Tuning a minibinder against a copper amine oxidase N-terminal domain

The starting design was a 64-residue helical minibinder that laid its first helix across the strands and a helix of its target, a copper amine oxidase N-terminal domain-containing protein from Sinanaerobacter chloroacetimidivorans.

Target sequence: MTDVIAQSSEIKVKYNGTYLTFDQPPVNQDGSVLVPMKVIFEAIGAALTWDPAEKKVTAILGDKTIVLVIGNQTATVNGVPQTLSVPAKLINSRTMVPVRFVSESLDADVSWDQTTKTVIIKN

Starting binder: QNKMEKNKDAYAMLFVMYIQLMREKRRGNKKKLREVKKMMEEFLEEYAENEEARKEVEEMMKML

Predicted structure:
Amino acid sequence: MTDVIAQSSEIKVKYNGTYLTFDQPPVNQDGSVLVPMKVIFEAIGAALTWDPAEKKVTAILGDKTIVLVIGNQTATVNGVPQTLSVPAKLINSRTMVPVRFVSESLDADVSWDQTTKTVIIKN
Amino acid sequence: QNKMEKNKDAYAMLFVMYIQLMREKRRGNKKKLREVKKMMEEFLEEYAENEEARKEVEEMMKML
């Protein structure tokens, strides 16, 4: 069966009034909603680095240092281990993480605009 | 309305609801938590056929 990929409406991110490119939309994987970490964390001011040898992402957000490794179900926040509902993974070369982990790590005002299909982030 | 597009909308809304829930719980903002609960109830009504998204919202409701 040839699956016709329906032309998806683009989910947009608006950060403090400015639209950002959202090049990997949220997906469901193994019962968990995964979201692109980089676009979200950079929008709120995090500095991200990638170690390709270890497949490791380090995000610095204020006084928080967040570390995840692709394929590993354990992340750390300031060295304290946290268990992800599924391992972090790469989808279309984007680091995707469970939405619950992101929500526990952020302190930002977010909302959804159904008309424009936009996630609105204000900090 | 395309089912795949409706599912993508649902996942974006889940993202928003999770962040709102966690933030307003930390802040102790009961008024905002009531607003998040209403958004979850409307979500359950609109996206009843998306079993995975429904289960996520049901888990979030246990945290209120």

The binder's Phe15, Val16 and Ile19 covered a largely hydrophobic target surface that included Val99, Val110 and Val119. On either side, binder Asp9 formed a salt bridge with target Lys117, while binder Arg23 and Arg26 paired with target Asp107. All structures and effects on binding described here came from prediction, with none measured. Each variant was built on the running best and compared with it.

Lys8→Gln + Tyr11→Phe + Phe15→Leu + Glu52→Lys was predicted to weaken binding. Binder Phe15 had rested against target Val35, Ile40, Val99 and Val119, and a smaller leucine may have underfilled that site. The variant had no reliable pose, however, and no single mutation could be blamed.

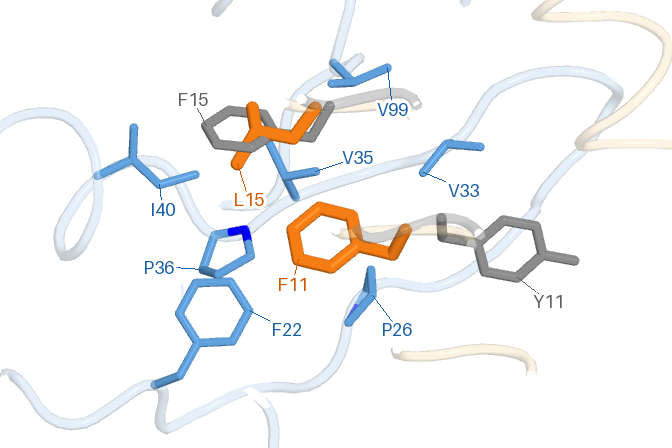
Phe15→Leu and Tyr11→Phe near target Pro26, Val33, Ile40 and Val99, with old side chains gray, new ones orange and target residues blue. In every panel, a dashed line is a polar contact in that particular model; the description keeps to bonds found in a majority of the models.

Arg23→Leu was disfavored by the calculation. The arginine had formed a salt bridge with target Asp107 and lain along Ala108 and Asp109. The variant could not be placed with confidence, but leucine has no charge to offer this acidic loop, a likely reason for the decline.

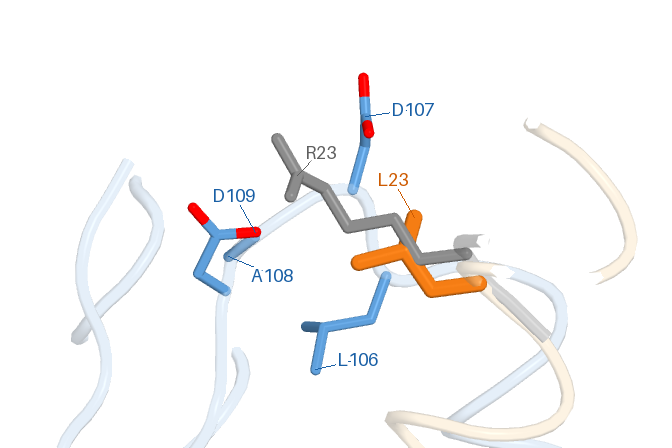
Arg23→Leu beside target Asp107, Ala108 and Asp109.

With Glu5→Thr + Val16→Ile, predicted affinity decreased. Binder Glu5 had hydrogen-bonded to target Ser9, and binder Val16 had nestled among target Val110, Ser111, Trp112 and Val119. An extra carbon may have crowded that site, although the pose was too uncertain to tell.

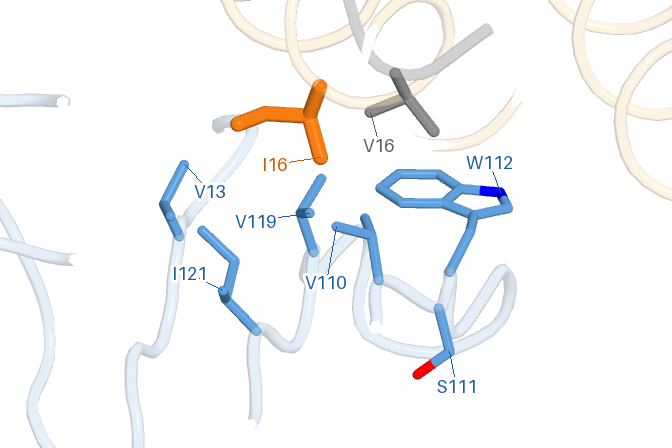
Val16→Ile among target Val110, Ser111, Trp112 and Val119.

Tyr11→Leu + Glu52→Asn was predicted to be neutral and was not kept. Leucine preserved the tyrosine's contacts with target Pro26 and Val33 and traded Asn28 for Val27, while binder Asn52 only grazed the target. An aromatic ring appeared dispensable at position 11.

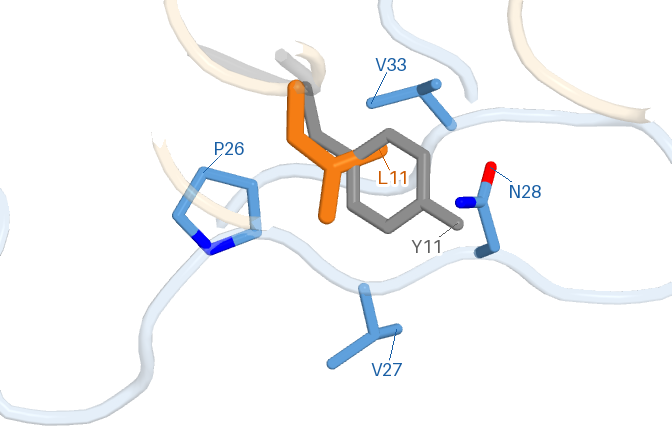
Tyr11→Leu against target Pro26, Val27, Asn28 and Val33.

The calculation disfavored Glu5→Asp + Ala12→Gln + Tyr18→Leu + Glu59→Ile, and gave no dependable pose. Binder Tyr18 had leaned on target Val99 and hydrogen-bonded to Arg100, a bond leucine's side chain cannot make. Binder Ala12 had sat against target Trp112, where glutamine might not fit. The starting design remained the running best.

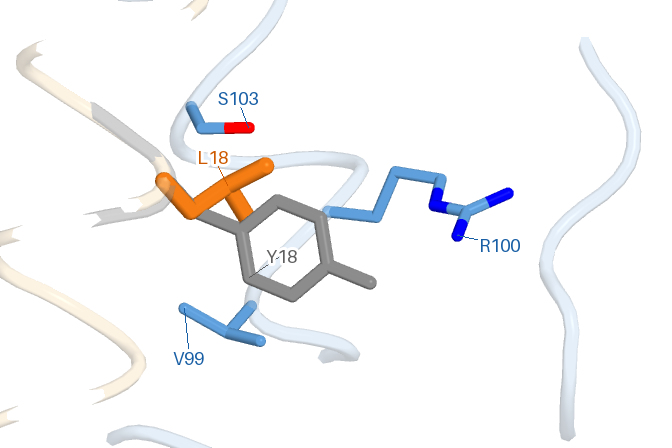
Tyr18→Leu near target Val99, Arg100 and Ser103, with the variant laid onto the earlier design's pose.

Asp9→Glu was predicted to strengthen binding and became the running best. Glutamate kept the packing against target Trp112 and Lys117 and the salt bridge to the latter, but lost a hydrogen bond to Gln114. The contacts alone did not explain the gain, though glutamate's longer reach and greater helix propensity may have helped.

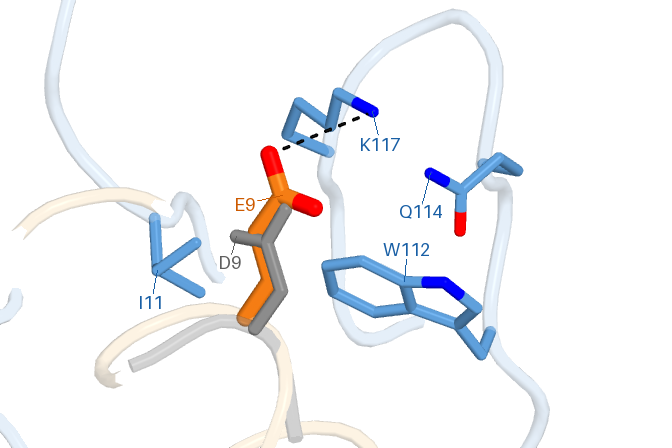
Asp9→Glu beside target Trp112, Gln114 and Lys117.

For Val16→His + Met63→Phe, predicted affinity decreased sharply, and no trustworthy pose emerged. Binder Met63 had touched target Arg100, and binder Val16 had sat on the strand bearing target Val110 and Trp112. A larger, polar histidine plausibly suited that snug site poorly, but it was not tested alone.

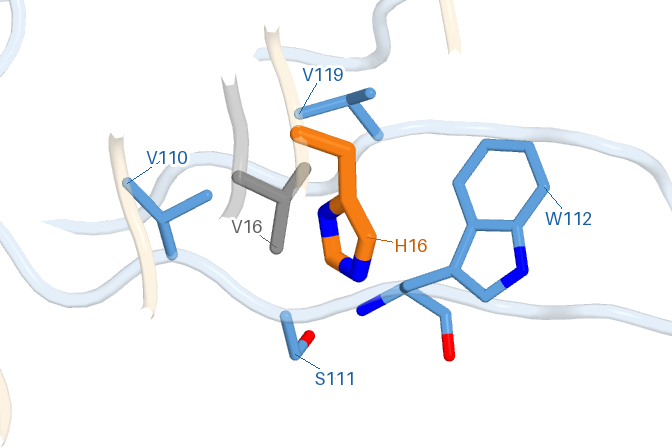
Val16→His among target Val110, Ser111, Trp112 and Val119.

Ile19→Ser + Met22→Phe was predicted to strengthen binding greatly, and both mutations were carried forward. Serine gave up isoleucine's contact with target Leu106, stayed against Val110 and made a hydrogen bond to Ser103. Phenylalanine added target Arg100 to methionine's contacts with Ser103 and Glu104. Binder Phe15 also gained packing on target Ser103 and Leu106 and a backbone hydrogen bond to Ser103. Together, the small residue and the flat ring may have let the two helices settle closer.

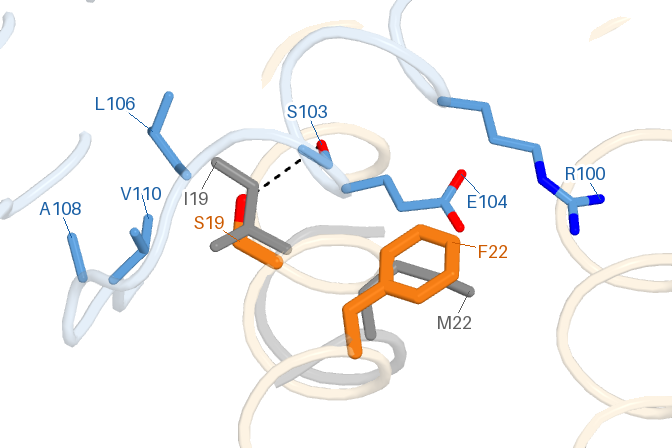
Ile19→Ser and Met22→Phe around target Arg100, Ser103, Glu104 and Val110.

Ala12→Val + Phe22→Trp + Met39→Gln + Glu56→Asp was predicted to be deleterious and was discarded. Valine reached target Ile11 and Pro26 as well as Trp112, but tryptophan held only target Glu104, losing Arg100 and Ser103. Binder Phe15 left target Ser103, and binder Arg26 lost its hydrogen bond to the target's Leu106 backbone. The added bulk may have eased the helices apart.

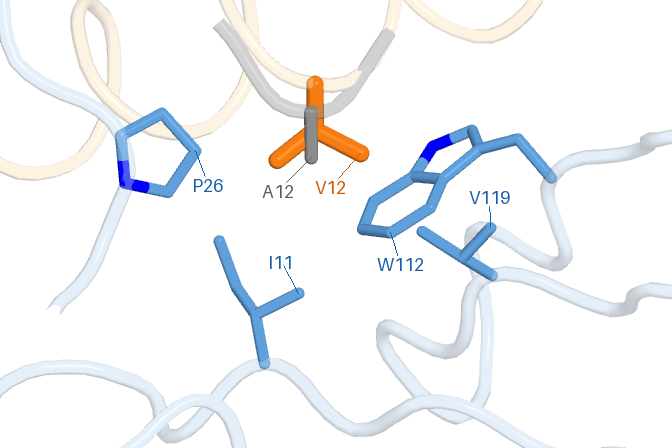
Ala12→Val near target Ile11, Pro26 and Trp112.

Tyr11→Met lowered predicted affinity, so the running best stood. Methionine retained target Pro26 and Val33 but exchanged Val27 and Asn28 for the target's Phe22 and Val35. Binder Glu56 gained a hydrogen bond to the target's Val33 backbone, while binder Arg26 lost its bond to target Leu106. In this background, the shifted packing apparently did not repay the losses.

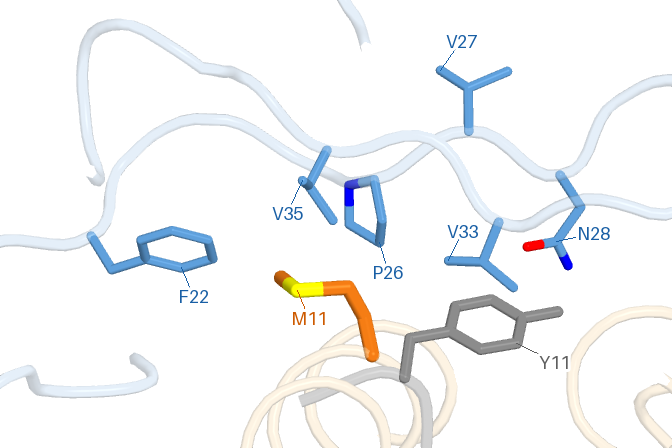
Tyr11→Met among target Phe22, Pro26, Asn28, Val33 and Val35.

Phe15→Asn + Tyr18→Gln + Lys55→Thr + Met63→Tyr was strongly disfavored by the calculation. The pose shifted, and asparagine bonded to the backbone of target Gly31 and Val33, abandoning most of phenylalanine's hydrophobic site. Glutamine kept none of tyrosine's contacts with target Val99, Arg100 and Ser103. New hydrogen bonds seemed a poor substitute for buried aromatic rings.

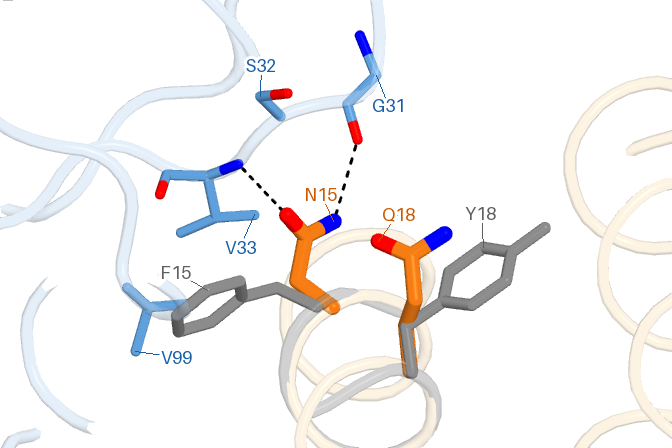
Phe15→Asn and Tyr18→Gln near target Gly31, Ser32, Val33 and Val99, with the old binder laid onto the new pose.

Predicted affinity increased with Lys8→Gln + Met13→Lys, which became the running best. Glutamine stayed on target Pro25 but left Ile11. Lysine packed against target Trp112, as methionine had, and added a hydrogen bond to Gln114, which binder Glu9 now bonded too. These polar links may have outweighed the loss of some packing and of binder Phe15's backbone hydrogen bond.

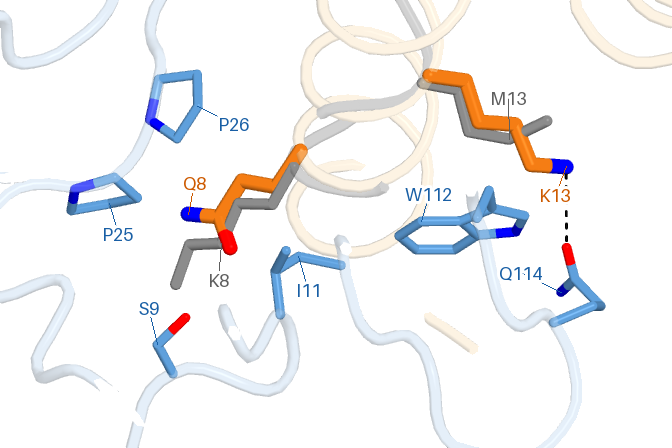
Lys8→Gln and Met13→Lys near target Ile11, Pro25, Trp112 and Gln114.

Tyr11→Met + Leu14→Ile + Lys31→Arg + Asn50→Phe was predicted to be beneficial, and all four were adopted. This time methionine kept tyrosine's contacts with target Pro26, Val27, Asn28 and Val33. Isoleucine touched target Val33 as leucine had, and binder positions 31 and 50 stayed off the interface. Binder Asn7 gained a hydrogen bond to target Asn28, and binder Ala12 returned to target Trp112. Since Tyr11→Met alone had been disfavored earlier, its effect probably depended on context, or the other mutations supplied the gain.

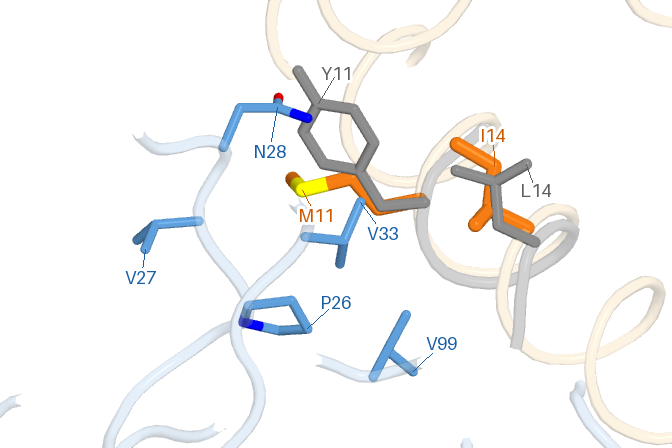
Tyr11→Met and Leu14→Ile beside target Pro26, Val27, Asn28 and Val33.

Gln1→Phe + Glu5→Asn + Met11→Val + Arg23→Leu was predicted to weaken binding substantially. Binder Asn5 bonded to target Gln7, but the short valine no longer reached target Val27 or Asn28, and leucine forfeited the salt bridge to target Asp107. Binder Gln8 and Glu9 lost hydrogen bonds as well. Arg23→Leu had been disfavored alone and probably contributed again.

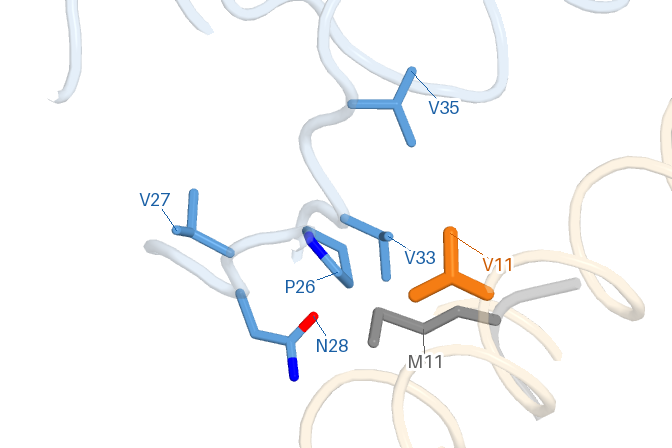
Met11→Val near target Pro26, Val27, Asn28 and Val33.

A large decrease in predicted affinity followed Ile14→Leu + Tyr18→Trp + Ser19→Lys + Glu52→Asp. Tryptophan kept target Arg100 but lost Val99 and Ser103. Lysine replaced serine's hydrogen bond to target Ser103 with one to the Leu106 backbone, and aspartate bonded to the backbone of target Gly31. Despite those new bonds, larger side chains at positions 18 and 19 may have spoiled the close fit.

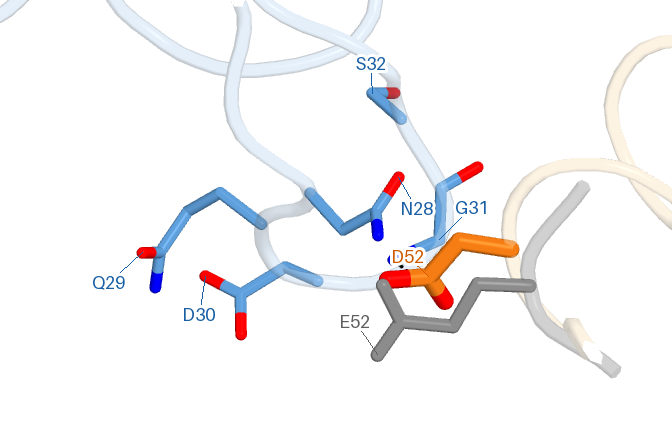
Glu52→Asp beside target Asn28, Asp30 and Gly31.

Phe22→Asn + Glu52→His was disfavored by the calculation and was dropped. Histidine touched target Asn28 just as glutamate had, whereas asparagine, like tryptophan before it, held Glu104 but lost Arg100 and Ser103. This suggested that phenylalanine's shape suited that stretch of target helix.

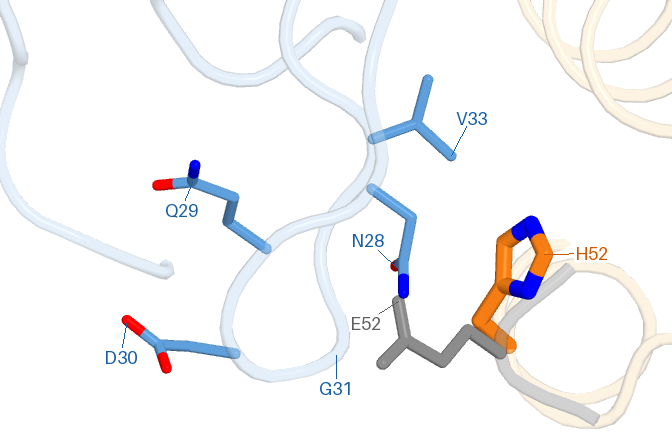
Glu52→His near target Asn28, Gln29 and Gly31.

The best design overall carried Lys8→Gln + Asp9→Glu + Tyr11→Met + Met13→Lys + Leu14→Ile + Ile19→Ser + Met22→Phe + Lys31→Arg + Asn50→Phe. It was predicted to bind far more strongly than the start, through a confidently modelled interface.

Final binder: QNKMEKNQEAMAKIFVMYSQLFREKRRGNKRKLREVKKMMEEFLEEYAEFEEARKEVEEMMKML

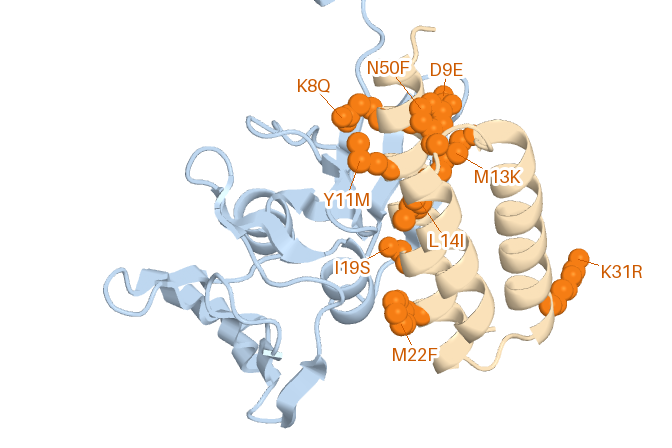
The whole final complex, with the target pale blue, the binder pale orange and side chains that differ from the start as orange spheres.

For this target, the predictions favor a binder helix with a hydrophobic center: Phe15 against target Val99, Leu106 and Val119, and compact Ala12 and Val16 against target Trp112. Along the target's helix, they favor Tyr18 and Phe22 with a small, hydrogen-bonding Ser19 between them. Binder position 11 accepted tyrosine, leucine or methionine over target Pro26 and Val33, depending on context. At the edges, the calculations favor Glu9 facing target Lys117, Lys13 reaching target Gln114, and Arg23 and Arg26 facing target Asp107.

The predictions argue most directly against replacing Arg23 with leucine. On weaker evidence, drawn from combined mutations, they also disfavor shrinking Phe15, enlarging positions 12 or 16, placing lysine at 19, and swapping the rings at 18 and 22 for tryptophan or small polar side chains.